Shaping a minibinder against an HK97 gp10 family phage protein

The surface that the binder covers spans several helices, a run of strands and a few loops, mixing hydrophobic side chains with polar and charged ones. It belongs to an HK97 gp10 family phage protein from Paenibacillus, and the sequence used here may be one domain of that protein.

Target sequence: MSISINDLTNEIVSAVRDYTEDVTAAIEKEVNRTANAFLRDTRAAAPVDSGRYKSGFKITRENFSGTIRRTLWNQKEPYLGHLLEYGHAKVGGGRVAGKPHIRPAYVKNVDGLPDRIKTIIRNGG

Starting minibinder, 70 residues: MGLGSASIPQPDRSTRERFAREAAREARRARRAGASDEEIRALLRRRFRRFQRELRSMFVADIRQKLPRD

The two are predicted to dock like this:
């Protein structure tokens, strides 16, 4: 019943590799799902009927040095989101109230992402 | 301009290789000191649990919202 230390440690090394690969794949899938839900809800809550503003929302995908990054932005109206979210001053005086749509979508979809990641790591995938 | 992002760091190959070297070194020391196969398996399981904890600390979900403030 004797087992080689080299064989036993090779088994552990393989298990570490497989675990790491499975967790990384599951995390990337979950981040993608979260980003897509963030995009969908932002578009749905957008306070204007204009298809230009709604269709302008995009997710940029970036992977650097093992970092998975997804960014929501608006390609067609890059500054309008902030004015609509927080409100703005009128030219003739007074103010237009904000109509939040980006931050509520973030709270709904993204605030829980760290806890979902911890679960993936604990479960192995 | 970004309105929100998520960033998740991932462990690199050198981190896995360092774990493997440390685990093998500790297992060999334990065998030389008379450890049984069961004791070596328990030792390697403890090392693997430590690696899992380190992995959790390396994964940080950070979807950044970049809205200007009034």

All structures here are models, and their effects on binding are computed estimates that no experiment has tested. Each mutant is made from the incumbent, meaning the best design so far, and compared with it. Substitutions are always in the binder.

1. What is the predicted binding outcome of Ile8 to Asn? A large improvement. The starting design cannot be placed reliably on the target, whereas this mutant can. Asn8 lies in a loop near the binder's N-terminus and only grazes the target's Thr24 and Phe64, so its own contacts do not explain the gain. A polar side chain may favor a loop arrangement that lets the rest of the binder settle. The Asn8 mutant becomes the incumbent.

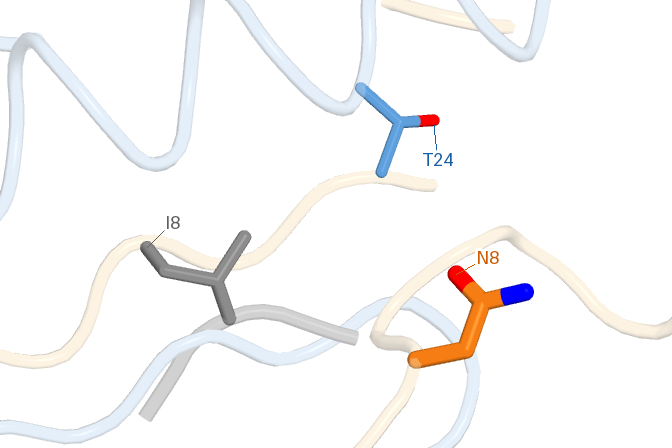
Ile8 to Asn near the target's Thr24, with the old binder laid onto the new pose, the old side chain in gray, the new one in orange and target residues in blue. Throughout, dashed lines are the polar contacts of just the one model drawn; a bond that most other predictions lack is treated as absent in the text.

2. Suppose Gln52 is changed to Leu: would that be an upgrade for binding? No, it is a predicted downgrade. Gln52, in the binder's second helix, rests against the target's Tyr19 and hydrogen-bonds both to that residue and to the backbone of Ile121. Leucine still touches Tyr19 but has no polar group to make either bond, which probably accounts for the decline. The binder's Ala20, Arg31 and Phe51 also lose contact with the target's Ile12, Ile5 and Tyr19, respectively. Gln52 stays.

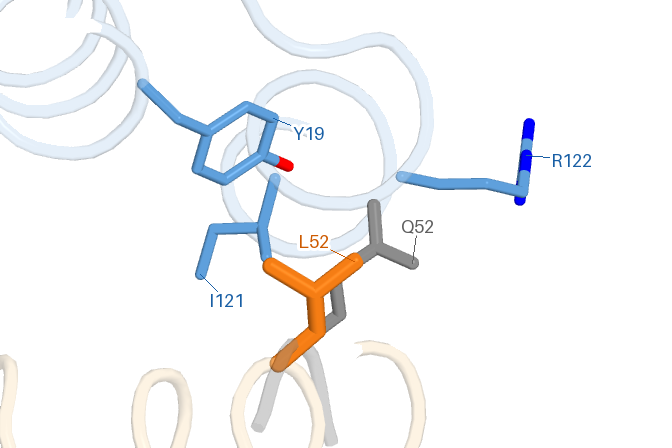
Gln52 to Leu, with the target's Tyr19, Ile121 and Arg122.

3. Where does the Arg64 to Glu mutant land relative to the incumbent? Far below it in predicted binding. Arg64, in the binder's strand, lies against the target's Arg69 and Thr71 and forms backbone hydrogen bonds with Arg70 and Leu72. Since it sits close to another positive charge, glutamate looks attractive on paper, yet the mutant has no dependable placement on the target. Arginine's long side chain may help to seat the strand in this design, though that is only an inference. The incumbent keeps Arg64.

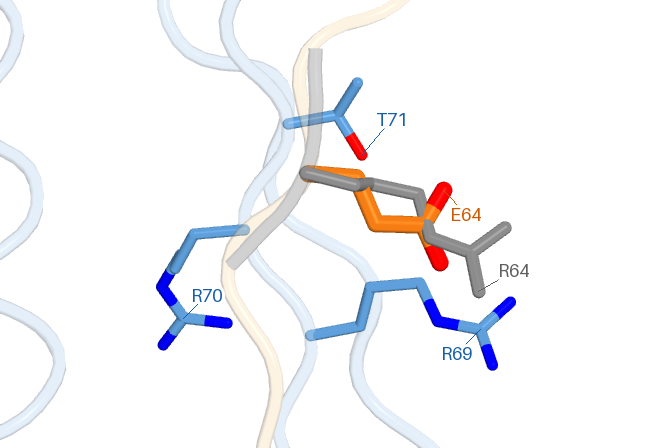
Arg64 to Glu, with the target's Arg69, Arg70 and Thr71.

4. Is the effect of Ala61 to Lys together with Asp62 to Leu on modeled affinity positive, negative or null? Strongly negative. In the binder's strand, Ala61 lightly touches a hydrophobic patch formed by the target's Val31, Ile68, Leu113 and Ile117. Asp62 pairs its backbone with the target's Ile68 and Arg70 and makes a salt bridge to Arg69. With both replaced, the binding position becomes uncertain. Lysine could be too long and too charged for that patch, and leucine cannot form the salt bridge, but the blame cannot be divided. Neither substitution is kept.

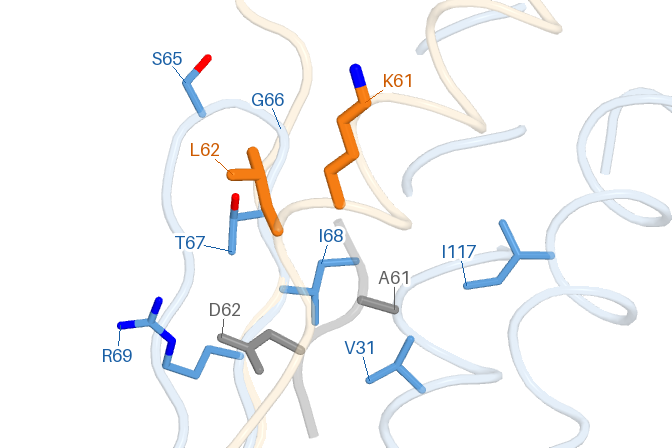
Ala61 to Lys and Asp62 to Leu, with the mutant laid onto the earlier design's pose near the target's Val31, Ile68, Arg69 and Ile117.

5. What does Ile63 to Phe do to binding? It is predicted to impair binding severely. Ile63 points from the binder's strand into a largely hydrophobic pocket lined by the target's Val31, Thr34, Ala35, Phe38, Tyr106, Val110 and Leu113. Phenylalanine touches the same residues and reaches Arg70, but the backbone hydrogen bond to Tyr106 disappears. So do bonds from the binder's Ser7, Pro9 and Gln10 to the target's Asn63, Gly66 and Ser65. The ring seems too bulky to fit without shifting the binder, and Ile63 remains.

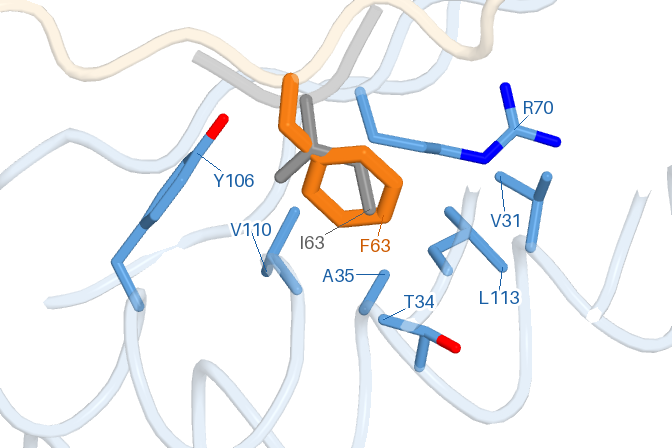
Ile63 to Phe, among the target's Val31, Thr34, Ala35, Arg70, Tyr106, Val110 and Leu113.

6. What is the computed binding outcome of Phe51 to Tyr? An improvement. Phe51, in the second helix, lies against the target's Val16 and Tyr19. Tyrosine preserves those contacts and adds a hydrogen bond to the target's Thr20, while the binder's Arg16 comes to touch the target's Arg17. The likely benefit is a hydroxyl that finds a polar partner at no cost to the ring's fit. Tyr51 is carried forward.

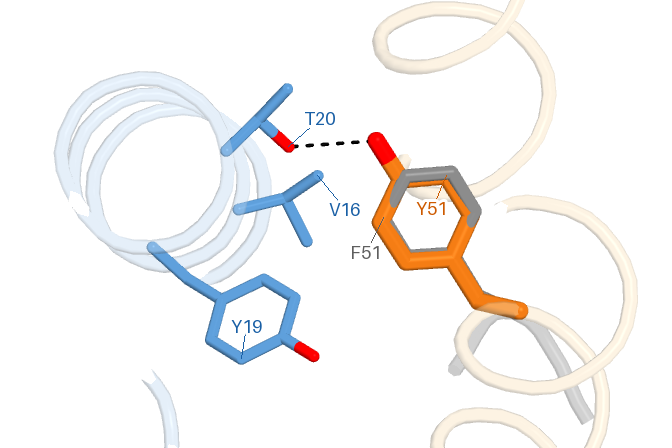
Phe51 to Tyr, with the target's Val16, Tyr19 and Thr20.

7. Suppose Arg64 to Glu is made with Tyr51 in place: would that be an upgrade? No, the prediction is a steep downgrade. Arg64 has the same contacts along the target's strand as before, including those with the side chains of Arg69 and Thr71, and the glutamate mutant again fails to dock convincingly. The gain in the helix apparently cannot offset this change in the strand. Arg64 is retained.

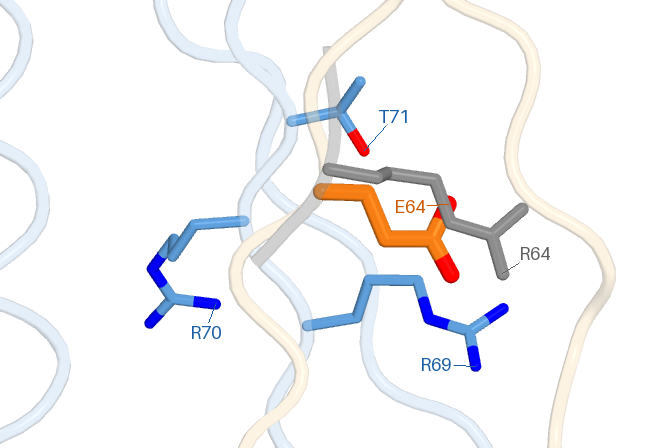
Arg64 to Glu in the Tyr51 design, with the target's Arg69, Arg70 and Thr71.

8. Where does the Gln65 to Tyr mutant land relative to the incumbent? Above it, by the computed estimate. Gln65, at the end of the binder's strand, only skims the target's Phe38, Leu72, Ile102 and Tyr106. Tyrosine sits firmly against them, suggesting that this hydrophobic hollow has room for an aromatic ring. Elsewhere, the binder's Arg31, Leu44 and Ala61 gain contacts with the target's Ile3, Ile12 and Leu113, while Arg41 and Pro68 lose theirs with the target's Met1 and Pro78. Tyr65 joins the incumbent.

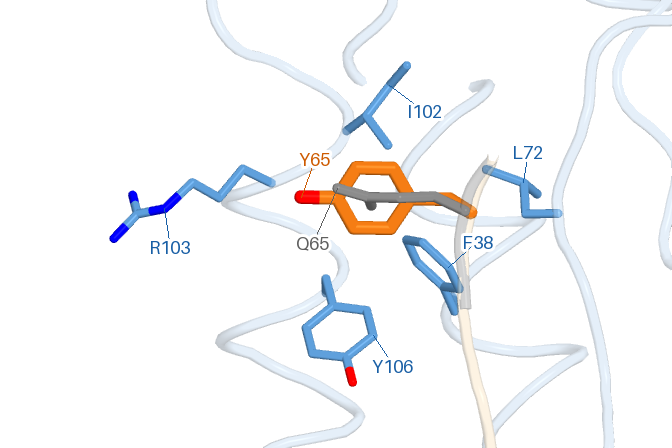
Gln65 to Tyr, with the target's Phe38, Leu72, Ile102, Arg103 and Tyr106.

9. Is the effect of Arg56 to Glu together with Asp62 to Thr on predicted affinity positive, negative or null? Positive. Position 56, in the second helix, touches the target's Lys118 and Ile121 with either side chain, but glutamate removes a positive charge from beside Lys118. Thr62 keeps the backbone pairing with the target's Ile68 and Arg70 while giving up the salt bridge to Arg69. The binder's Gln10 and Pro11 gain contacts with the target's Gly66, and Phe59 with Ile68, although Ala61 loses Leu113. Reduced repulsion could contribute, as could threonine's liking for strands, but neither substitution is tested alone. Both are carried forward.

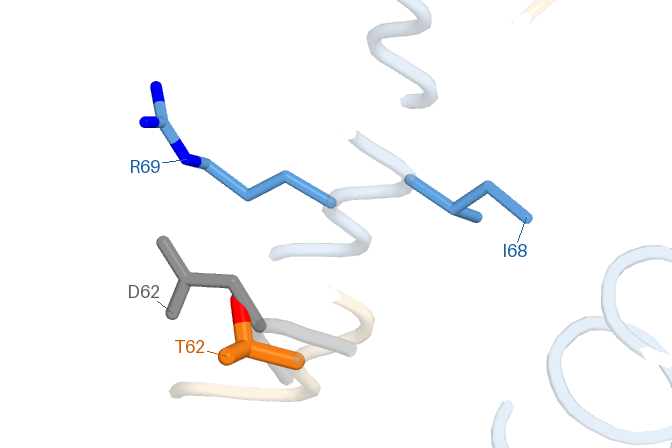
Asp62 to Thr, with the target's Ile68 and Arg69.

10. What does Pro9 to Val do to binding? It is expected to weaken binding. Both residues touch the target's Thr24, Asn63 and Ile68 and form a backbone hydrogen bond with Gly66. The losses come elsewhere: the binder's Ser7 releases the target's Asn63, Pro11 leaves Gly66, and Phe59 leaves Ile68. Proline restricts backbone motion, so it may be holding the N-terminal loop in a shape that supports those contacts. Pro9 stays.

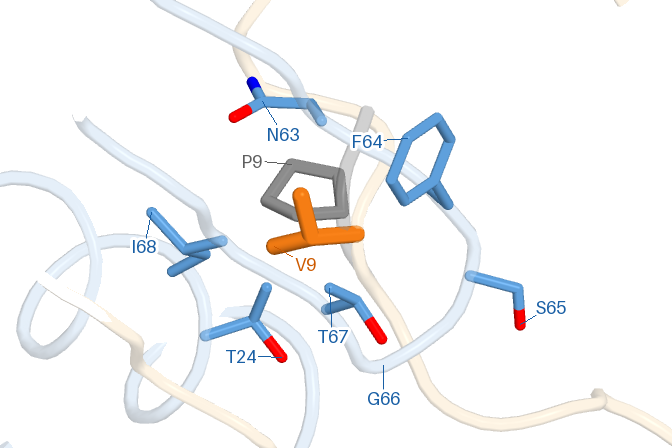
Pro9 to Val, with the target's Thr24, Asn63, Gly66 and Ile68.

11. What is the modeled binding outcome of Pro11 to Ala? A reduction. Pro11, in the same loop, rests on the target's Gly66, whereas alanine makes no lasting contact. The binder's Ser7 also loses its bond to the target's Asn63, and Pro9 comes away from Thr24 and Asn63. Here too, proline plausibly braces its neighbors as well as touching the target. Pro11 is kept.

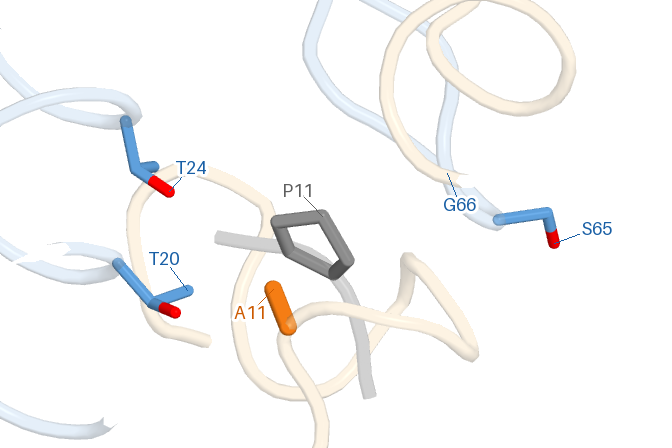
Pro11 to Ala, with the target's Thr20, Thr24, Ser65 and Gly66.

12. Suppose Thr62 to Glu is combined with Arg64 to Glu: would that be an upgrade? No, the prediction is more of a wash. Both strand positions keep their backbone hydrogen bonds. Glu62 adds a salt bridge to the target's Arg69, while Glu64 removes the like-charge pairing there but gives up arginine's side-chain contacts, including a hydrogen bond to Thr71. Glu64 is therefore tolerated in this setting, unlike in mutants 3 and 7. Glu62 may compensate, or the substitutions adopted since then may steady the complex. The incumbent keeps Thr62 and Arg64.

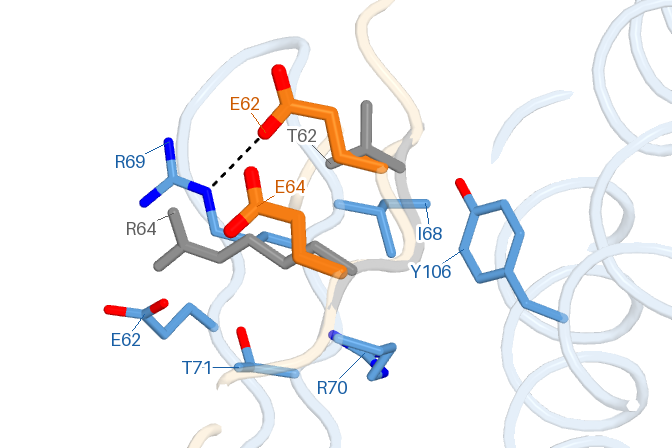
Thr62 to Glu and Arg64 to Glu, with the target's Ile68, Arg69, Arg70 and Thr71.

13. Where does the mutant with the binder's Arg69 changed to Gln land relative to the incumbent? About on par in predicted binding. In the binder's C-terminal loop, either side chain leans on the target's His82, so that contact does not seem to need a positive charge. The binder's Gln52 loses some contact with the target's Tyr19, with little overall consequence. The substitution is not adopted.

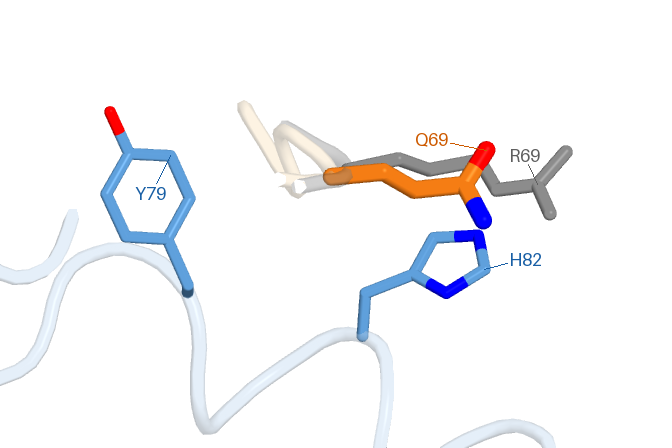
The binder's Arg69 to Gln, with the target's Tyr79 and His82.

14. Is the effect of Lys66 to Arg on computed affinity positive, negative or null? Essentially null. Lys66, just past the binder's strand, touches the target's Thr71 and Trp73 and forms a backbone hydrogen bond with Leu72. Arginine keeps the charge, the Thr71 contact and the backbone bond, and its loss of Trp73 appears to matter little. Lys66 remains.

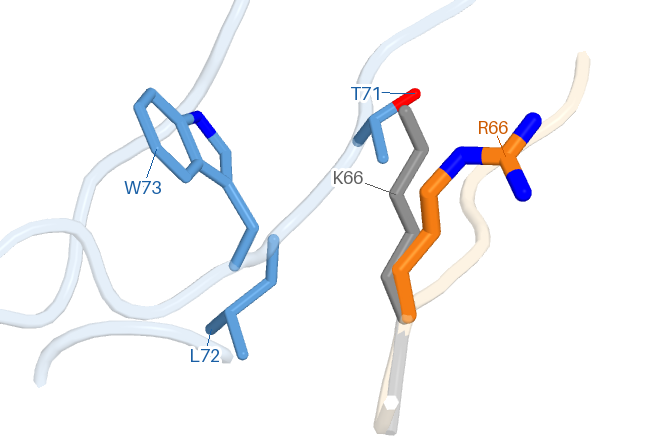
Lys66 to Arg, with the target's Thr71, Leu72 and Trp73.

15. What does Asn8 to Ile together with Glu56 to Arg do to binding? The pair is predicted to impair it greatly. Both substitutions restore starting residues. Ile8 presses against the target's Thr24, Glu28 and Ile68, far more closely than asparagine approaches the surface, and Arg56 still touches Lys118 and Ile121. The loop rearranges: the binder's Pro9 leaves the target's Thr24, Gly66 and Ile68 for Ser65, while Pro11 and Arg16 meet Thr20. Isoleucine may be displacing Pro9, which would fit mutant 1, but the positive charge returning near Lys118 could also contribute. Asn8 and Glu56 stay.

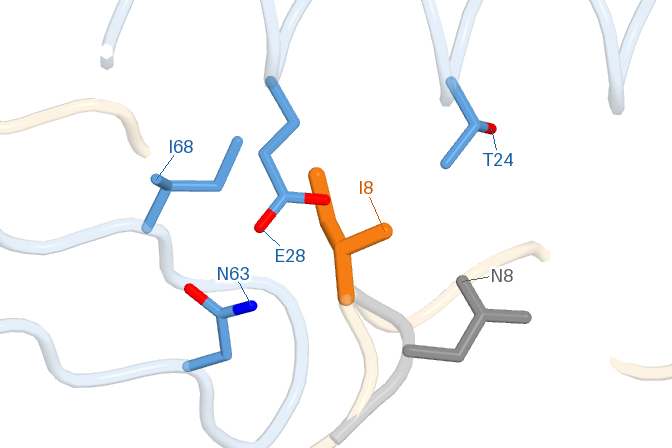
Asn8 to Ile, with the target's Thr24, Glu28, Asn63 and Ile68.

16. What is the expected binding outcome of Ser5 to Gly? No meaningful shift. Ser5, near the binder's N-terminus, only brushes the target's Asn63, and glycine makes no persistent contact. There seems to be little to lose at this position, and the incumbent is unchanged.

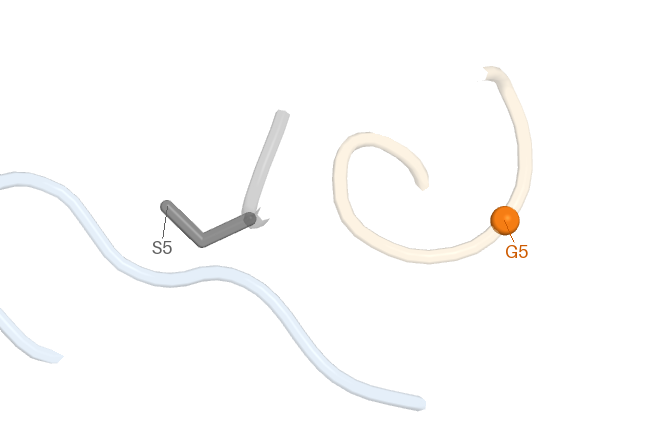
Ser5 to Gly, with the old binder laid onto the new pose and no target residue near enough to draw.

17. Suppose Arg28 is changed to Lys: would that be an upgrade? No, predicted binding is about the same. Arg28, in the binder's first helix, lies against the target's Ile5 and hydrogen-bonds to Thr9. Lysine keeps the Ile5 contact without the hydrogen bond, suggesting that this bond adds little. Arg28 is retained.

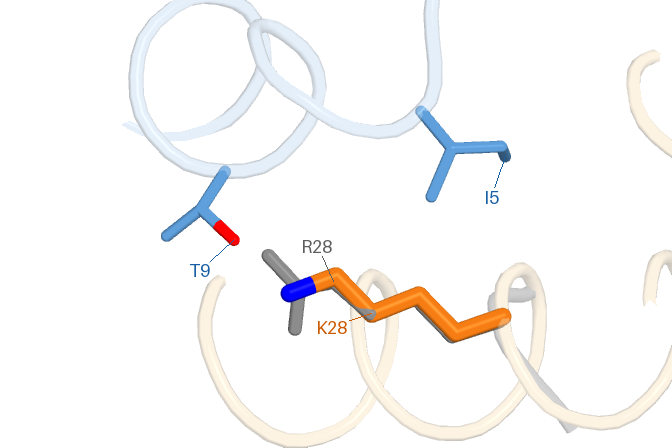
Arg28 to Lys, with the target's Ile5 and Thr9.

The best design overall is mutant 9, which carries Ile8 to Asn, Phe51 to Tyr, Arg56 to Glu, Asp62 to Thr and Gln65 to Tyr. Its interface is modeled with confidence, and its predicted binding is far better than that of the starting design.

Final sequence: MGLGSASNPQPDRSTRERFAREAAREARRARRAGASDEEIRALLRRRFRRYQRELESMFVATIRYKLPRD

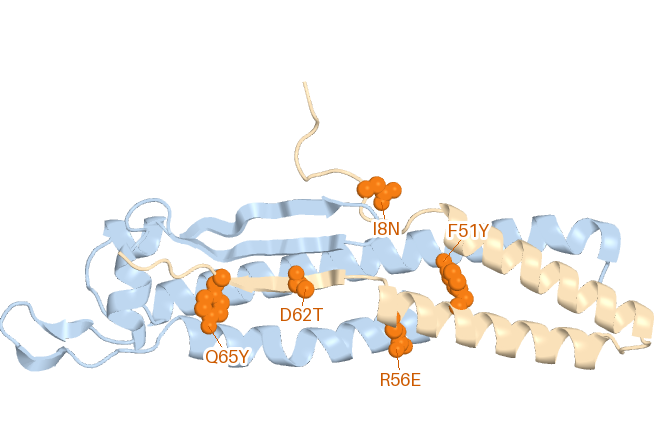
The whole final complex, with the target in pale blue, the binder in pale orange and the side chains that differ from the start as orange spheres.

Against this target, the predictions favor a binder strand that pairs with the target's backbone from Gly66 to Leu72 and offers hydrophobic side chains of suitable size. Binder position 63 prefers isoleucine to phenylalanine in the pocket around the target's Val31 and Leu113, while position 65 benefits from tyrosine against Phe38 and Ile102. Position 62 can do without a salt bridge. Arginine is the safer choice at 64, since glutamate is tolerated only in a later design that also has Glu62. The combination of Lys61 and Leu62 is best avoided.

In the binder's second helix, the models favor side chains that combine close contact with hydrogen bonding: Tyr51 toward the target's Thr20, and Gln52 toward Tyr19 and the Ile121 backbone. Glu56 beside the target's Lys118 is favored jointly with Thr62. In the N-terminal loop, they favor polar asparagine over isoleucine at 8 and prolines at 9 and 11, whose replacement costs neighboring contacts. Binder positions 5, 28, 66 and 69 accept the modest substitutions tried, with little predicted effect.